# Editing an antibody Fv against a Nif11 domain-containing protein

The target is a Nif11 domain-containing protein from Prochlorococcus.

Target sequence: MLHQADFLREVENSLSYKPYKESLLATCDENGVLTIEDANKMLADHGHDFEEVLEDPYDSDPIKLRERNAHELLAWLGY

Starting Fv, with heavy (HC) and light (LC) chains each numbered sequentially: VH: QVQLVESGAEVKKPGSSVKVSCKASGGRLSRYIISWVRQAPGRGLEWMGRFDFSSGGTNYAQNFPGRVTITADKSTSTVYMELRSLTSDDTAVYYCARSKGFRLLGVWGQGTMVTVSS VL: AIRMTQSPSTLSASVGDRVTITCRASQTIDYDVAWYQQKPGKAPKLLIYDDDYLLSGVPSRFSGSGSGTEFTLTISSLQPDDFATYYCQQVDDDLIITFGQGTRLEIK

This is the structural model for those sequences.
Amino acid sequence: MLHQADFLREVENSLSYKPYKESLLATCDENGVLTIEDANKMLADHGHDFEEVLEDPYDSDPIKLRERNAHELLAWLGY
Amino acid sequence: QVQLVESGAEVKKPGSSVKVSCKASGGRLSRYIISWVRQAPGRGLEWMGRFDFSSGGTNYAQNFPGRVTITADKSTSTVYMELRSLTSDDTAVYYCARSKGFRLLGVWGQGTMVTVSS
Amino acid sequence: AIRMTQSPSTLSASVGDRVTITCRASQTIDYDVAWYQQKPGKAPKLLIYDDDYLLSGVPSRFSGSGSGTEFTLTISSLQPDDFATYYCQQVDDDLIITFGQGTRLEIK
């Protein structure tokens, strides 16, 4: 397995990265927080849910993830 | 909490190879992307490549043409970086780091000193 | 590949100073810039990503800005703990990561 496996991730990210990220950040409140509906939809659109996020926050602040911080959720997804 | 522990320091001769290990604990292995970054004494950071556990895929920096191989053993949650055809210019601390997605290096190992001496 | 050039290479400053470190990309960057702090004998630590978003626990005196080809890290009032080497980092369309060469911030 050389470089083929990264191709799908690269295409997916490059095609949607900047417009999606900007759109997502434009919908959060003045504290950078997404509504419950928007956060759940965001995760579901990527095949994830909050149970996964809180079980493996990576190096993100779990409090900020639980509070639905948009930057932290985007980073958790790989953006 | 994710932790990364690297193998011990190595002293190598020019022309040989080195294989450094990085064992991950905590978090979900299936979302792990592990990068290797080196730093020569007194110098800057140099990304070498990554392994993606979700796909089994790799990416390599262009400045190590054909010299770097990154592999993994899912059963032990360990990633390996092998650097071949060593020269004294390869003397450096070698870090593994867990990527937060494809671009952010949020968790770092302690570093492995590799000394290449003639 | 995209080159990241940091300036200055070394910056001497006093506690309380406002300091600015600049990172210039050789071409327009589609992905956002991240900033790392490294102290002697330790691994780098991620401070800022998405150009200007501070990780939890990073003091508010740190800020990032920039777009296109020019990005900055600013420390508004330098503290003793801030003397370290700072690196900018980008990723290109082929997912290759490149760091700037580093800026060593030292006590004047």

Every verdict on binding is computed from predicted structures, and nothing here is measured.

## Mutant 1: LC Y49R + S56K

The predicted interface after LC Y49R + S56K is less stable. LC Tyr49 hydrogen-bonds to target Glu72 and rests against Ala75, while LC Ser56 hydrogen-bonds to target Asp61. The mutant has no reliable pose, which suggests that adding positive charge near these acids does not replace specific bonds.

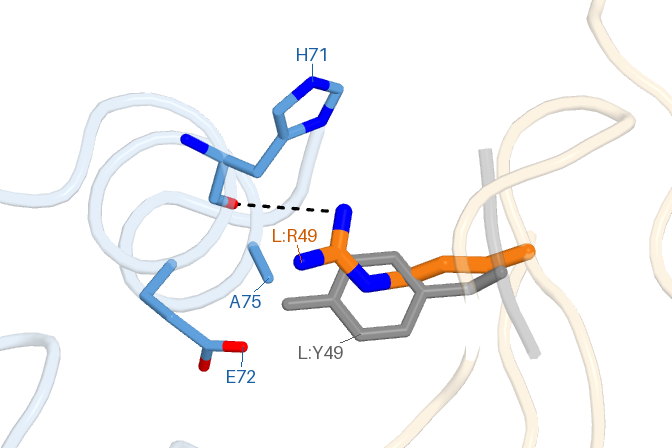
LC Y49R beside target His71, Glu72 and Ala75, with the old side chain gray, the new one orange and target residues blue. In every panel, a dashed line is a polar contact in that particular model; the description keeps to bonds found in a majority of the models.

## Mutant 2: HC G106V + LC D32F

Put simply, HC G106V + LC D32F is predicted to make this binder stick far less tightly. LC Asp32 gives up its salt bridge to target Lys21, whereas HC Gly106 only grazes target Asp59. The mutant cannot be placed confidently, and this comparison does not separate the edits.

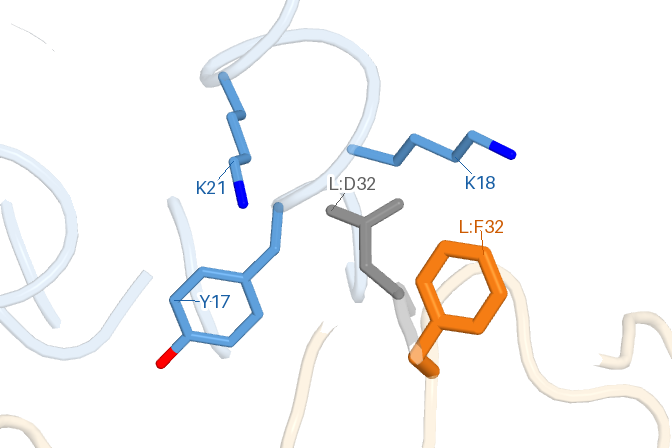
LC D32F beside target Tyr17, Lys18 and Lys21.

## Mutant 3: HC R28H + G56R

The binder with HC R28H + G56R roughly matches the running best in predicted binding. In a shifted pose, HC His28 keeps arginine's contact with target Asp56 but loses the salt bridge to Glu55, so that bridge looks dispensable. HC position 56 makes no steady contact either way. Neither edit is kept.

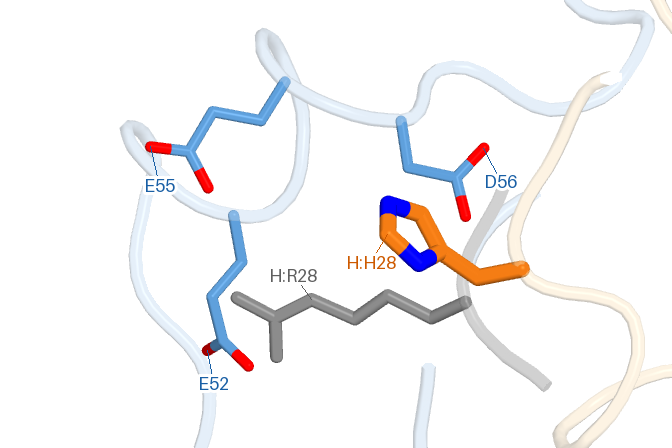
HC R28H near target Glu52, Glu55 and Asp56.

## Mutant 4: HC F102V + LC D30S + Y31R + Y53R

Judged against the running best, this mutant's modelled hold is looser. It removes LC Tyr53, which lies against target Asn69, His71 and Glu72 and hydrogen-bonds to Asn69 and Glu72, and LC Tyr31, which leans on target Tyr17. HC Phe102 and LC Asp30 only skim the surface. The lost tyrosines are plausible causes, though no dependable pose emerges.

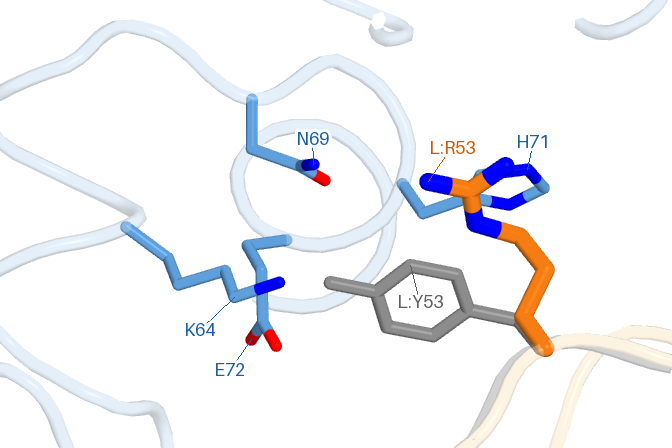
LC Y53R overlaid on the earlier pose, with target Lys64, Asn69, His71 and Glu72.

## Mutant 5: HC G101A + LC D50V

The interface after HC G101A + LC D50V is predicted to be less stable. LC Asp50 forms a salt bridge with target Lys21 and a hydrogen bond with His71, and valine can make neither. HC Gly101, which brushes target Gly78, may also lack room for a methyl group. The new pose is uncertain.

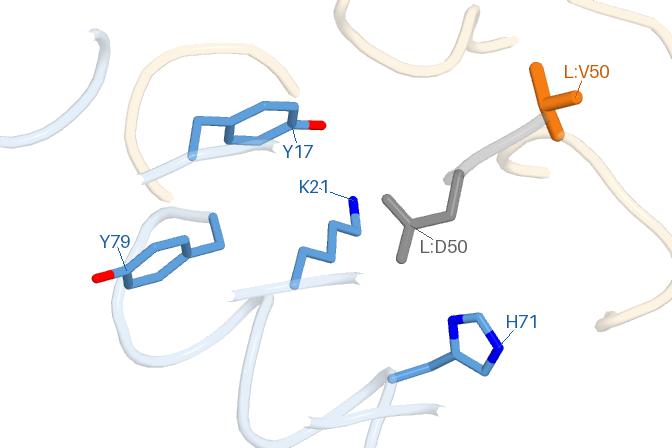
LC D50V overlaid on the earlier pose, with target Tyr17, Lys21, His71 and Tyr79.

## Mutant 6: LC D32F

LC D32F alone is expected to make this binder stick far less tightly. The salt bridge to target Lys21 goes, and no convincing pose remains. In this background the binder apparently depends on that charge pair, and its loss could account for mutant 2.

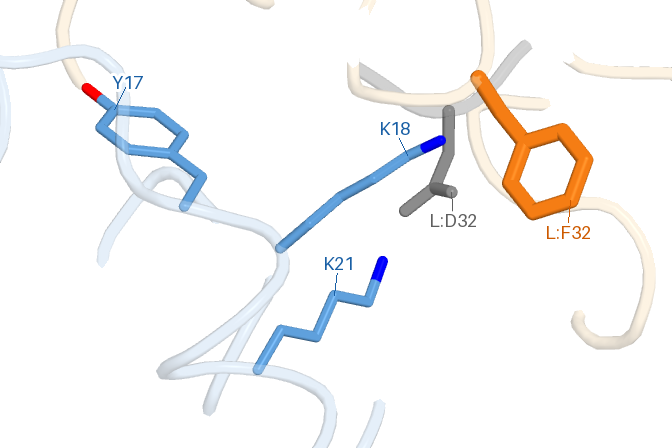
LC D32F with target Tyr17, Lys18 and Lys21.

## Mutant 7: HC R28S

The binder with HC R28S is predicted to outbind the running best, and replaces it. Serine drops the bridge to target Glu55 and only grazes Asp56 and Tyr58. The pose shifts, however, and new hydrogen bonds reach the target backbone: HC Lys100 to Asp59, HC Phe102 to Gly78 and LC Tyr49 to His71. Histidine also loses the bridge without a gain, so serine's small size may be what lets the Fv settle.

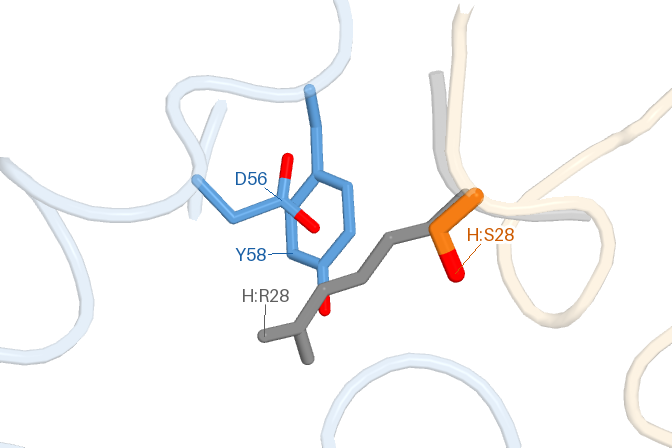
HC R28S near target Asp56 and Tyr58, with the old binder overlaid on the new pose.

## Mutant 8: HC S54Y + G101D

Judged against the running best, the computed hold of HC S54Y + G101D is far looser. HC Ser54 lightly touches target Ala5, and HC Gly101 skirts target Ala75, Gly78 and Tyr79. Larger side chains may crowd these spots, but without a trustworthy pose that is conjecture.

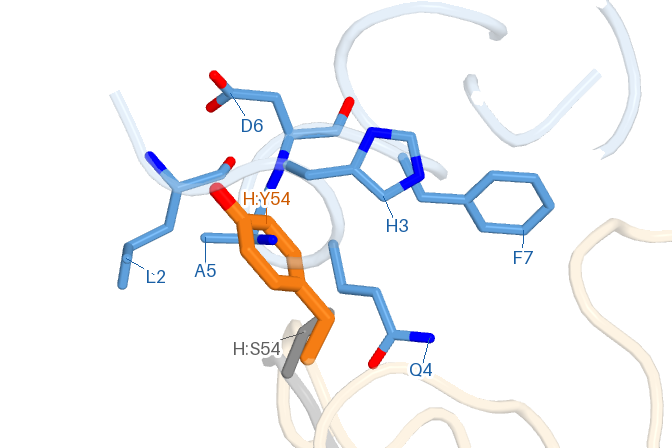
HC S54Y overlaid on the earlier pose, beside target Leu2 through Phe7.

## Mutant 9: HC S30K + LC D30S + Y31T + D50E

The modelled interface after these edits is much less stable. Beforehand, LC Asp30 bonds through its backbone to target Lys18, LC Tyr31 meets target Tyr17, and LC Asp50 engages target Lys21 and His71. HC Ser30 has no steady partner. Glutamate preserves the charge at LC position 50 but may be too long, although the pose is unresolved and any edit could contribute.

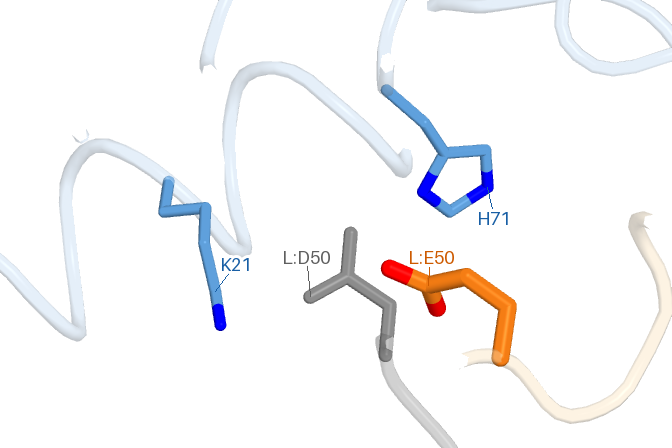
LC D50E overlaid on the earlier pose, with target Lys21 and His71.

## Mutant 10: HC Y32P + D52N + F102N + LC Y49L

Put simply, this combination is predicted to stick far less tightly. It removes the rings of HC Phe102, against target Tyr79, and LC Tyr49, which hydrogen-bonds to target Glu72 and the His71 backbone. HC Tyr32 and Asp52 make little or no contact, though proline could distort its loop. No reliable pose tells these explanations apart.

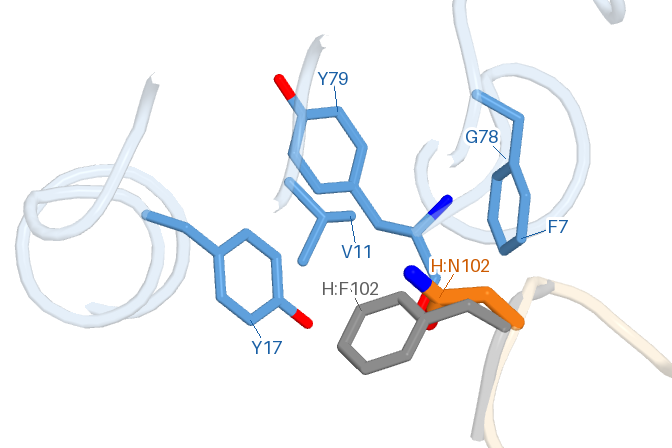
HC F102N overlaid on the earlier pose, near target Tyr17, Gly78 and Tyr79.

## Mutant 11: HC Y32R + R103F + LC D32F + D94G

The binder with these edits is computed to outbind the running best, and all four carry forward. In a shifted pose, HC Arg32 forms a salt bridge with target Asp56 and lies against Tyr58, where tyrosine had no steady contact. HC Phe103 rests on target Tyr17, giving up arginine's hydrogen bonds but removing a positive charge near target Lys21. LC Phe32 trades its salt bridge for packing along target Lys18, Lys21 and Glu22. LC position 94 stays unengaged.

LC D32F is very costly alone, so context matters. Perhaps the aspartate is needed less once HC Arg103 no longer sits near the same lysine.

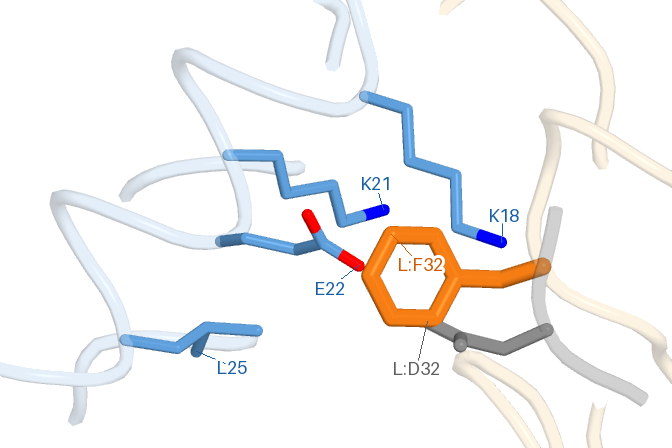
LC D32F beside target Lys18, Lys21, Glu22 and Leu25.

## Mutant 12: HC S28M + LC D30E

Judged against the running best, the predicted hold of HC S28M + LC D30E is neither firmer nor looser. The pose shifts, but HC position 28 still lacks a steady partner, and LC Glu30 merely brushes target Tyr17 and Lys18, much as aspartate brushes Lys18. Neither edit is kept.

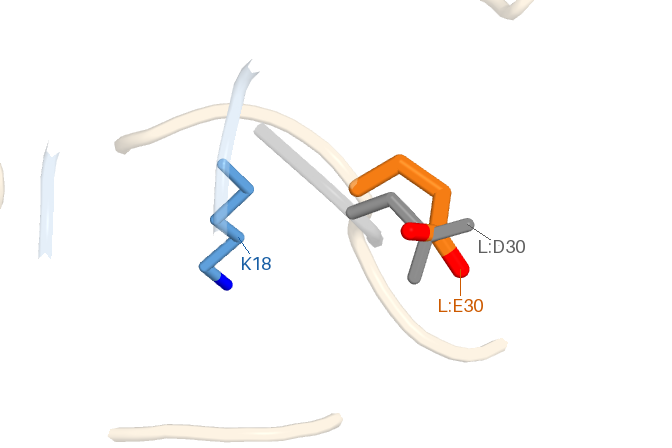
LC D30E near target Lys18.

## Mutant 13: HC L104E + LC L55E

The predicted interface after HC L104E + LC L55E is more stable, and both edits stay. Neither leucine has a steady contact. HC Glu104 now just reaches target Tyr17 and Lys21, while LC Glu55 sits near the like charge of target Glu72. As the pose moves, the HC Ser30 backbone bonds to target Tyr58 and HC Arg31 settles against target His48 and Trp76, but the bonds to target Asp56 and Gly78 disappear. The glutamates' own contacts do not explain the gain.

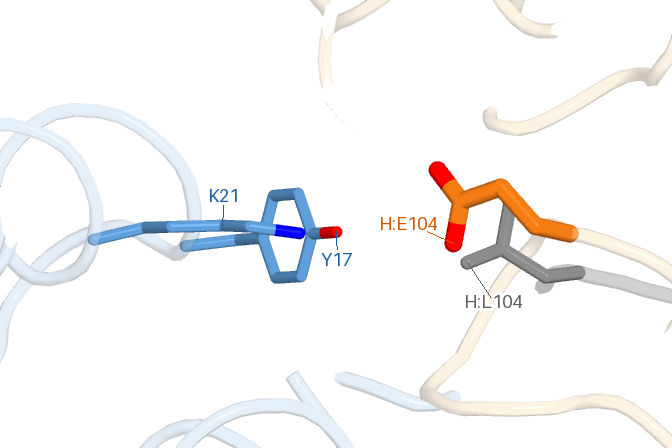
HC L104E near target Tyr17 and Lys21.

## Mutant 14: HC G106V + LC D51T

Put simply, HC G106V + LC D51T is expected to make this binder stick more tightly, and both edits are kept. HC Val106 presses against target Asp59, where glycine had no steady contact, and LC position 51 remains unengaged. The shifted pose brings HC Lys100 against target Ser60 and HC Phe102 against target Tyr79, while HC Phe103 leaves target Tyr17. Added packing may explain the gain, but neither edit is tested alone.

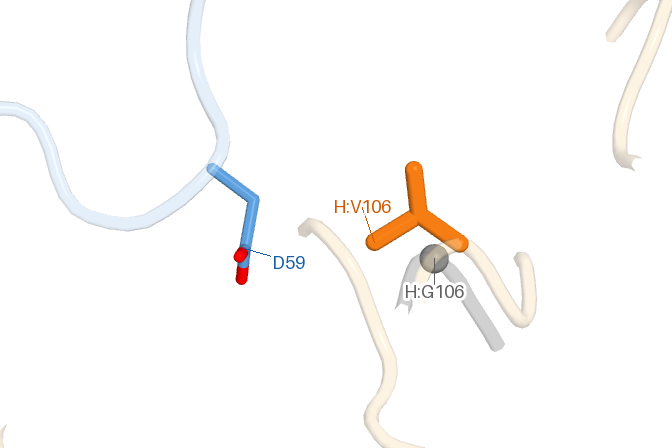
HC G106V beside target Asp59.

## Mutant 15: HC R32P + K100Y

The binder with HC R32P + K100Y is predicted to underperform the running best by a wide margin. HC Arg32 lies on target Tyr58 and hydrogen-bonds to the backbone of Ala75 and Trp76. HC Lys100 runs along target Asp59, Ser60 and Ala75 and forms a salt bridge with Glu72. Proline cannot donate those hydrogen bonds and tyrosine lacks the charge, which may be why no clear pose forms.

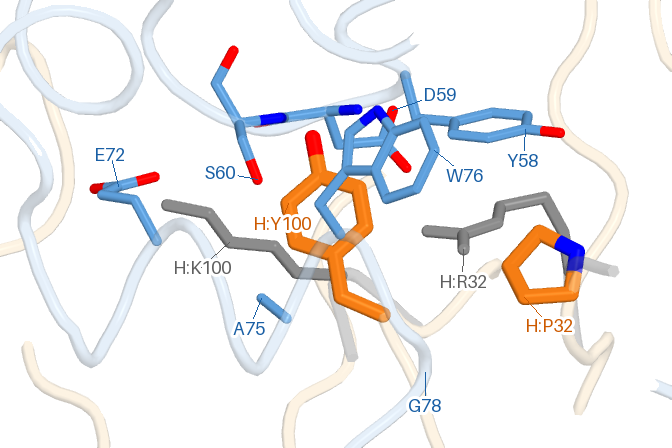
HC R32P + K100Y overlaid on the earlier pose, near target Tyr58, Asp59, Glu72, Ala75 and Trp76.

## Mutant 16: HC R32Y + LC F32D

Judged against the running best, the modelled hold of HC R32Y + LC F32D is far looser. Both edits restore starting residues. HC Tyr32 still meets target Tyr58 but loses the backbone bonds to Ala75 and Trp76. LC Asp32 exchanges broad packing for a salt bridge to target Lys18, and in the shifted pose HC Ser30 loses its bond to target Tyr58. At least one of the replaced residues evidently matters greatly in this background.

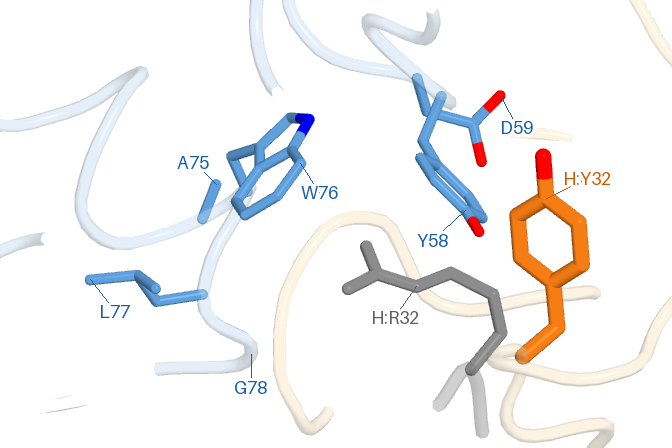
HC R32Y near target Tyr58, Ala75 and Trp76.

## The resulting design

The overall best is mutant 14, carrying HC R28S + Y32R + R103F + L104E + G106V and LC D32F + D51T + L55E + D94G. It is predicted to bind far better than the start, with a confidently modelled interface.

Final sequence: VH: QVQLVESGAEVKKPGSSVKVSCKASGGSLSRRIISWVRQAPGRGLEWMGRFDFSSGGTNYAQNFPGRVTITADKSTSTVYMELRSLTSDDTAVYYCARSKGFFELVVWGQGTMVTVSS VL: AIRMTQSPSTLSASVGDRVTITCRASQTIDYFVAWYQQKPGKAPKLLIYDTDYLESGVPSRFSGSGSGTEFTLTISSLQPDDFATYYCQQVDDGLIITFGQGTRLEIK

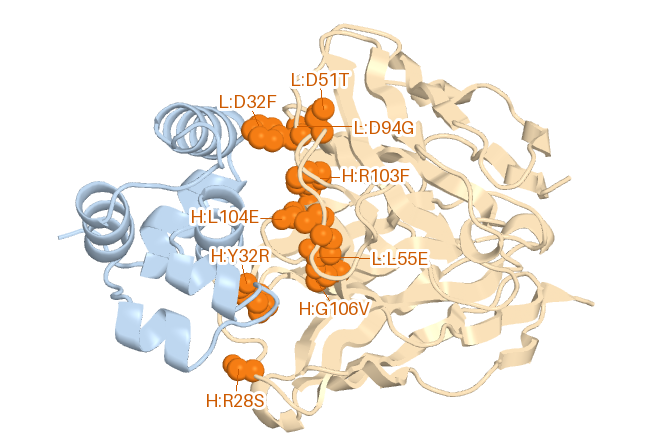
The final complex, with the target pale blue, the binder pale orange and side chains that differ from the start as orange spheres.

## What this target wants

On the heavy chain, the predictions favor long, basic side chains that both pack and bond. HC Arg31 and Arg32 cover target Tyr58 and reach the backbone around Trp76, while HC Arg98 and Lys100 pair with target Asp59 and Glu72, respectively. Nonpolar contacts come from HC Phe102 on target Tyr17 and Tyr79, and HC Val106 on target Asp59. Serine is preferred to arginine at HC position 28, although methionine appears tolerated later.

On the light chain, they favor LC Asp50 for target Lys21 and His71, LC Tyr53 for target Asn69 and Glu72, and LC Ser56 for target Asp61. Acidic LC Asp30 and Asp93 pair with target Lys18, and aromatic LC Tyr31 and Phe32 cover the target helix from Lys18 to Leu25. That phenylalanine is favored only alongside other edits.

The predictions argue against proline at HC position 32, enlarging HC Gly101, and replacing HC Lys100, HC Phe102 or LC Tyr49, Asp50 and Tyr53, though all these warnings come from combined edits. Charge matching alone is a poor guide here, because a salt bridge can be vital in one pose and expendable in another.